# Mutating a minibinder against ribosomal protein uL18

The target is large ribosomal subunit protein uL18 from Geobacter metallireducens.

Target sequence: MSPLAQKKVAHLKRKTRVRKKIRGTTDRPRLNVYKSARHIYAQIIDDVTGVTLVSASTVQDESDALKYTGNVEAAKCVGAMVAKKALEKNITSVVFDRNGFLYHGRVKALADSARENGLSF

Starting binder: SARERILEVGRRLADRAEAEGLDDEEAMELIERAADREVRRMRREFGPSVTKEQLRAAFFQYWDRRRRQ

Backbone model:
Amino acid sequence: MSPLAQKKVAHLKRKTRVRKKIRGTTDRPRLNVYKSARHIYAQIIDDVTGVTLVSASTVQDESDALKYTGNVEAAKCVGAMVAKKALEKNITSVVFDRNGFLYHGRVKALADSARENGLSF
Amino acid sequence: SARERILEVGRRLADRAEAEGLDDEEAMELIERAADREVRRMRREFGPSVTKEQLRAAFFQYWDRRRRQ
Repeated sequence: MSPLAQKKVAHLKRKTRVRKKIRGTTDRPRLNVYKSARHIYAQIIDDVTGVTLVSASTVQDESDALKYTGNVEAAKCVGAMVAKKALEKNITSVVFDRNGFLYHGRVKALADSARENGLSF
Repeated sequence: SARERILEVGRRLADRAEAEGLDDEEAMELIERAADREVRRMRREFGPSVTKEQLRAAFFQYWDRRRRQ
């Protein structure tokens, strides 16, 4: 079994065994995070309607072949972007969902930056 | 409309990822590989307003829903 397959199994077990289902509402939508080795995505989702209200990622549109980061600074940028987009839509309070990831490194940097940029959670 | 097509394409990609049994990281890789091709295709029909970010958001909207069921 490859090291990557072992990491995937461990992540899935943490997600299944200990996670309570975090649910957002229209008044406090859910800030959700996905990450990979190269990228981090953040979305704010209204769990009542199932609709994504805002999103941001480390990958910018088509001209971004020159900018790729899988590091903490990029995660801070994503947190700032998602927070600013949320404020533009009058979204100030969210429920944070780590999506089974540990709260450190890029996930923590994203969350701290989002708070610094006006989101409450 | 462009919005409807973006949502349809995102849903189909999420359905494929689920059918293949992908985890979150593999699903991210799938959408990262597919986004450029699918957006170029949609732009030929709907113009430059279609973006990769819109398609990724649609994909993760459906992927998140499936992972929580």

All structures and outcomes here come from computer predictions assessed at the binding interface, and none is measured.

## Step 1: K52L

What happens when leucine replaces K52 in the binder's third helix?

The calculation rates the two designs about equally, so the starting binder remains the running best. Both lysine and leucine only graze target D61, which suggests that the positive charge contributes little here.

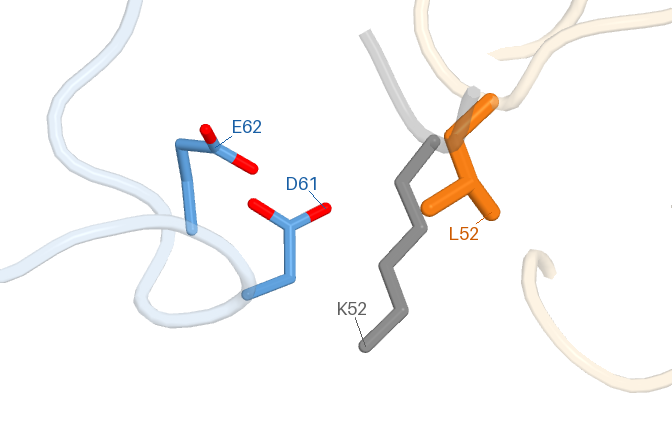
Binder K52L near target D61 and E62, with the old side chain in gray, the new one in orange and target residues in blue. These views use one predicted model apiece and draw its polar contacts as dashes; the text goes by what most predictions agree on, which may be fewer bonds.

## Step 2: F60I

How does isoleucine compare with the aromatic F60 in the binder's third helix?

F60I is predicted to bind better and becomes the running best. Phenylalanine rests against target Y34 and Y41, while isoleucine keeps both contacts and adds target Q43.

The binder also shifts. Its E32 gains a hydrogen bond to target S36 and contact with Y41, and its E25 forms a salt bridge with target K35, while its D24 loses one with target K15. The smaller side chain may let the helices settle more favorably around the tyrosines.

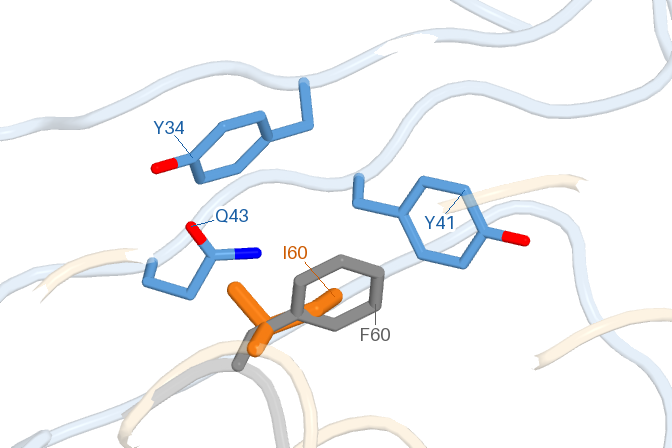
Binder F60I with target Y34, Y41 and Q43.

## Step 3: K52H

Does histidine in place of binder K52 make a difference?

Predicted binding is essentially unchanged, and the mutation is set aside. Lysine lies against target D61, and histidine adds hydrogen bonds to that residue. The binder moves, pairing its D23 with target K8, yet the new polar contacts bring no net advantage.

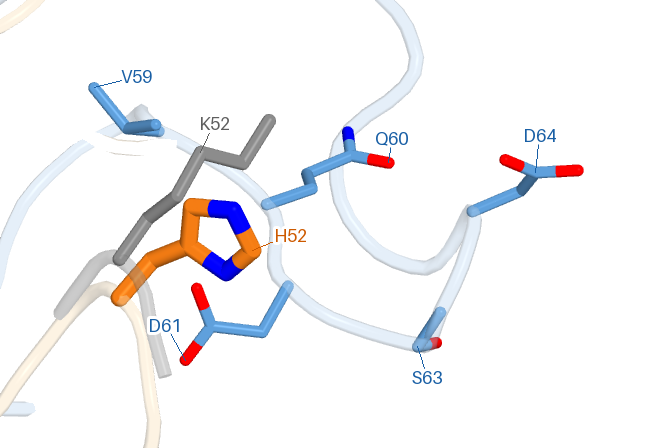
Binder K52H with target V59, Q60, D61, S63 and D64.

## Step 4: D23A

What comes of trimming D23, in the loop before the binder's second helix, to alanine?

The result is about level with the running best by the score, so D23 stays. Neither residue holds a consistent contact with the target, which may explain the tolerance. Elsewhere, binder R43 gains salt bridges to target D61 and E62 without lifting the result.

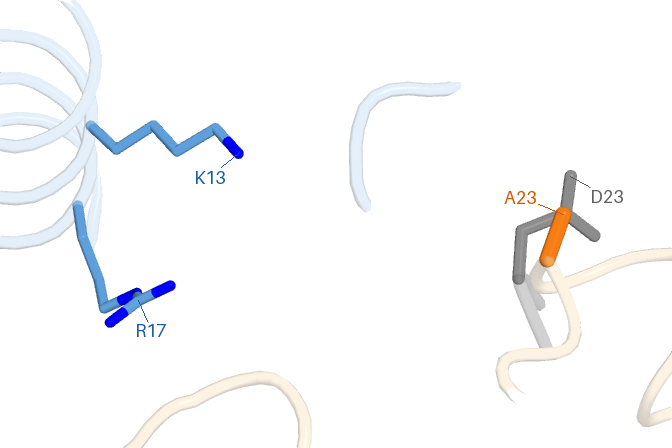
Binder D23A with target K13 and R17.

## Step 5: G10A and K52L

How does the binder fare with G10A in its first helix and K52L in its third?

The calculation has no clear preference, and neither mutation is kept. Alanine generally suits a helix better than glycine, but neither engages the target steadily from position 10. Leucine at 52 leans on target D61 much as lysine does.

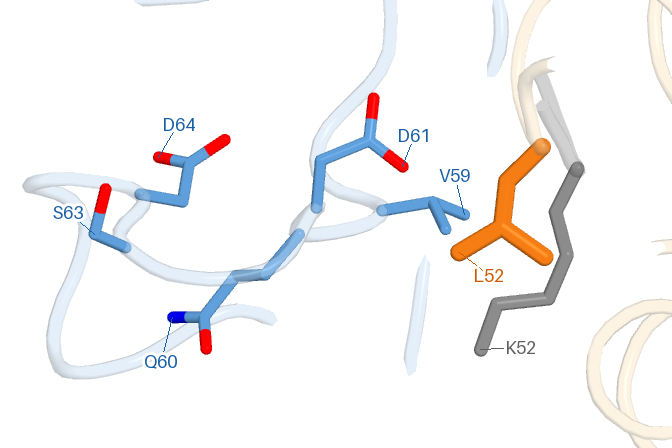
Binder K52L with target V59, Q60, D61, S63 and D64.

## Step 6: I60L

What happens when I60, in the binder's third helix, becomes its isomer leucine?

This design is predicted to bind far worse, so the running best retains I60. Leucine touches the same target residues, Y34, Y41 and Q43, but the binder shifts. Its E25 loses the salt bridge to target K35, while its E32 gains one to target R38.

The contacts alone do not explain so large a drop. Isoleucine branches closer to the backbone than leucine, and that shape may fit this surface more closely.

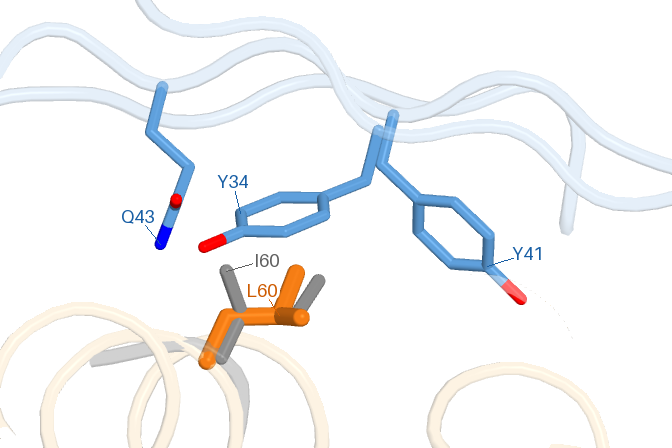
Binder I60L with target Y34, Y41 and Q43.

## Step 7: E32V and R43K

What do E32V and R43K, both in the binder's second helix, do together?

The pair is disfavored by the calculation and is dropped. E32 hydrogen bonds to target S36 and Y41 and lies against H39 and Y41. Valine has no side-chain group for such bonds and only brushes target H39, Y41 and V59. Binder K43 gains a salt bridge to target E62, where R43 has no stable partner.

Losing the glutamate's hydrogen bonds is a plausible cause, but the binder also moves, and neither mutation is tested alone.

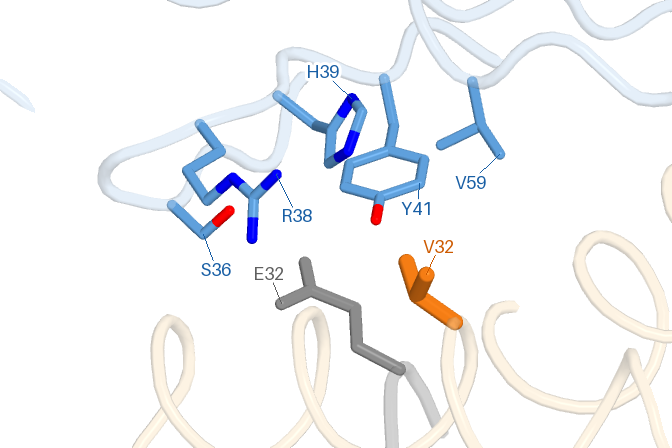
Binder E32V with target S36, R38, H39, Y41 and V59.

## Step 8: R67K

Does it matter whether arginine or lysine occupies position 67, late in the binder's third helix?

By the score it hardly does, and R67 stays. Arginine has no persistent target contact in the running best. Lysine makes a backbone hydrogen bond to target K21 but sits near the positive charge of target R17, so the effects may offset each other.

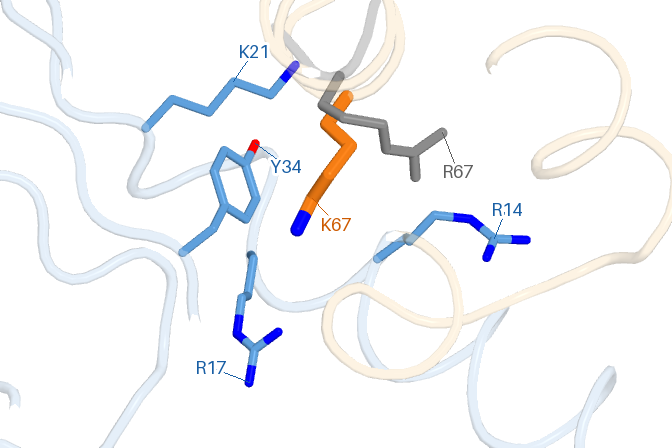
Binder R67K with target R14, R17, K21 and Y34.

## Step 9: D24N

What follows when D24, early in the binder's second helix, becomes a neutral asparagine?

D24N is slightly superior by the score and joins F60I in the running best. Aspartate contacts target Y34. Asparagine keeps that contact, reaches target F101 and hydrogen bonds to the backbone of target N99.

An uncharged amide that can donate a hydrogen bond may suit these aromatic surroundings. There are losses too, including the salt bridge from binder E25 to target K35.

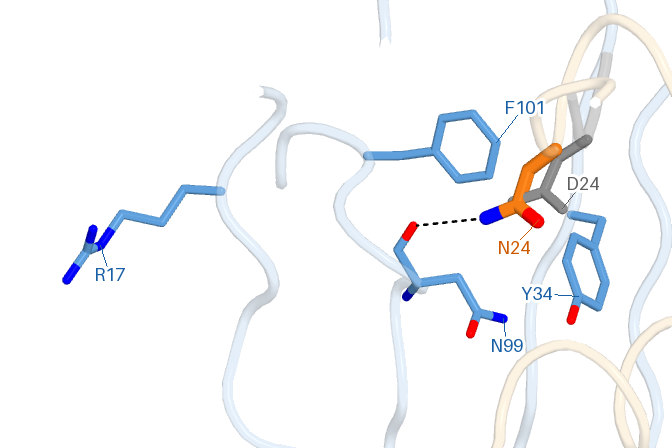
Binder D24N with target R17, Y34, N99 and F101.

## Step 10: D36P and R56H

How does the binder respond to D36P in its second helix together with R56H in its third?

It is predicted to bind far better, and both mutations enter the running best. Neither aspartate nor proline at 36 has a lasting target contact. Histidine at 56 sits against target Y41 and V59, as arginine does, but lacks arginine's hydrogen bond to Y41. Binder K52 gains a hydrogen bond to the backbone of target Q60.

These modest changes leave the size of the gain unexplained. A compact ring might fit well beside Y41 and V59, or proline might bend the second helix usefully, but neither mutation can be credited separately.

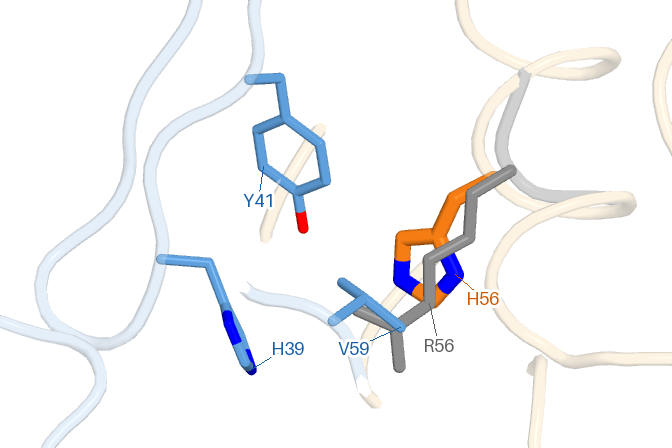
Binder R56H with target H39, Y41 and V59.

## Step 11: E25P

What does proline do in place of E25, near the start of the binder's second helix?

The calculation finds little difference, so E25 is retained. Glutamate touches target S36, whereas proline touches target F101, and binder N24 loses its hydrogen bond to the backbone of target N99. Proline is often tolerated in a helix's first turn, and the exchanged contacts may roughly balance.

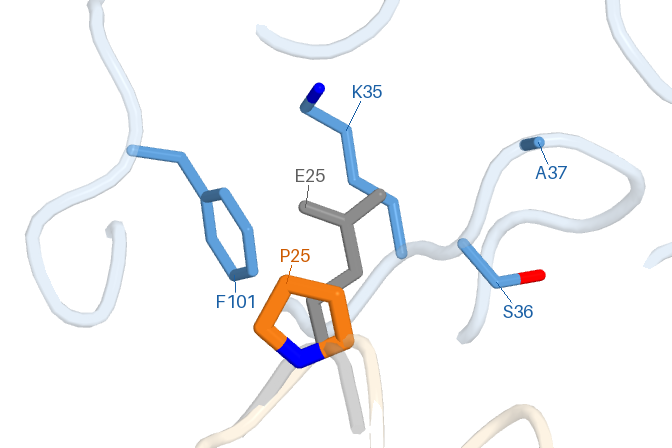
Binder E25P with target K35, S36, A37 and F101.

## Step 12: E4A and K52L

What is the effect of pairing E4A in the binder's first helix with K52L in its third?

Predicted binding stays about the same, and the running best stands. Position 4 makes no regular target contact with either side chain. Leucine at 52 keeps the contacts with target D61 and adds target V59, but gives up the hydrogen bond to the backbone of target Q60.

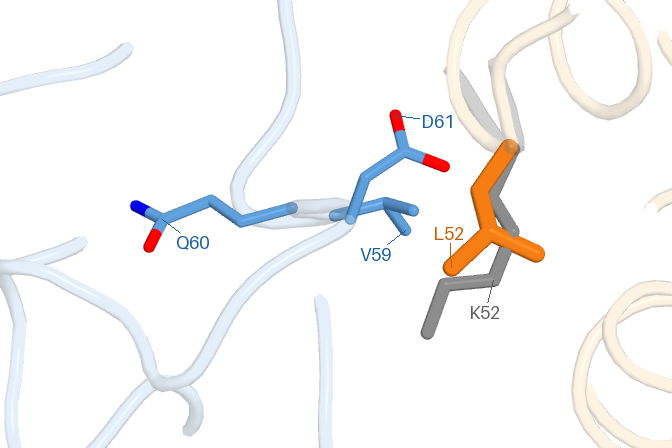
Binder K52L with target V59, Q60 and D61.

## Step 13: K52Y

How does an aromatic tyrosine compare with binder K52?

Neither is clearly favored by the calculation, so lysine remains. Tyrosine spreads over target Q60, D61 and E62 but lacks the hydrogen bonds that K52 makes to Q60 and D61. This target loop seems to accept quite different side chains.

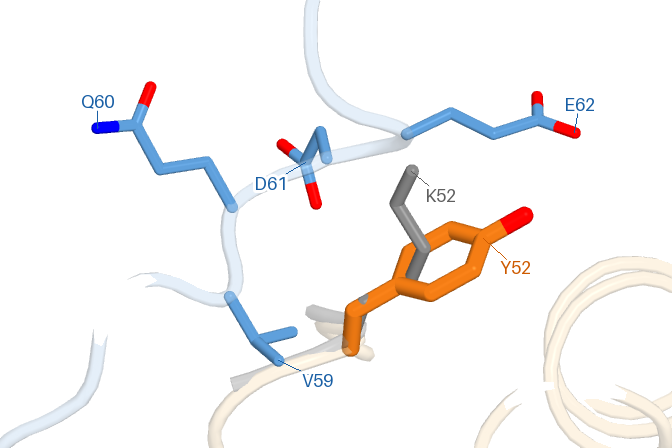
Binder K52Y with target V59, Q60, D61 and E62.

## Step 14: R67E

What happens when R67E reverses a charge near the end of the binder's third helix?

The score shows a near tie, and the mutation is not carried forward. R67 now lies against target K15, placing like charges together. Glutamate keeps that contact and forms a salt bridge with target K21, but binder R68 loses its bridge to target D47, perhaps cancelling the benefit.

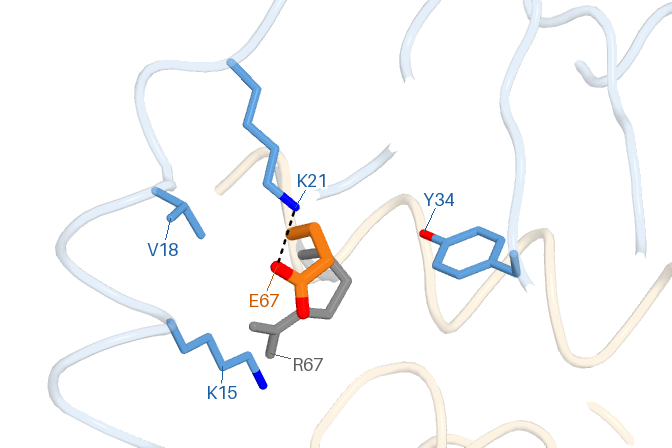
Binder R67E with target K15, V18, K21 and Y34.

## The design with D24N, D36P, R56H and F60I

The best design overall carries these four mutations and is predicted to bind far better than the starting binder, with a confidently modelled interface.

Final binder: SARERILEVGRRLADRAEAEGLDNEEAMELIERAAPREVRRMRREFGPSVTKEQLHAAFIQYWDRRRRQ

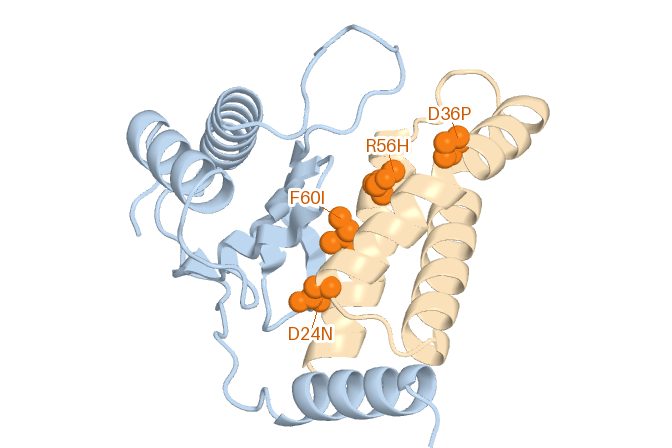
The final complex, with the target in pale blue, the binder in pale orange and the side chains changed by D24N, D36P, R56H and F60I as orange spheres.

## What this target wants from a binder

The predictions favor a close fit around target Y34 and Y41, which binder M28, H56, I60 and W63 cover between them. Shape appears to matter at binder position 60, where isoleucine is preferred to phenylalanine and strongly preferred to leucine. H56 and P36 are supported only as a pair.

Around that core, the calculation slightly favors neutral asparagine over aspartate at binder position 24, beside target N99 and F101. Binder E32 supplies hydrogen bonds to target S36 and Y41. Binder D64 pairs with target R30, and binder R68 with target D47 and D97, although these two positions, like 28 and 63, are never varied.

The predictions argue against leucine at binder position 60 and against combining E32V with R43K. They are largely indifferent to the mutations tried at binder positions 4, 10, 23, 25, 52 and 67, so an extra salt bridge or hydrogen bond at the edge of the interface is not enough reason to expect tighter binding.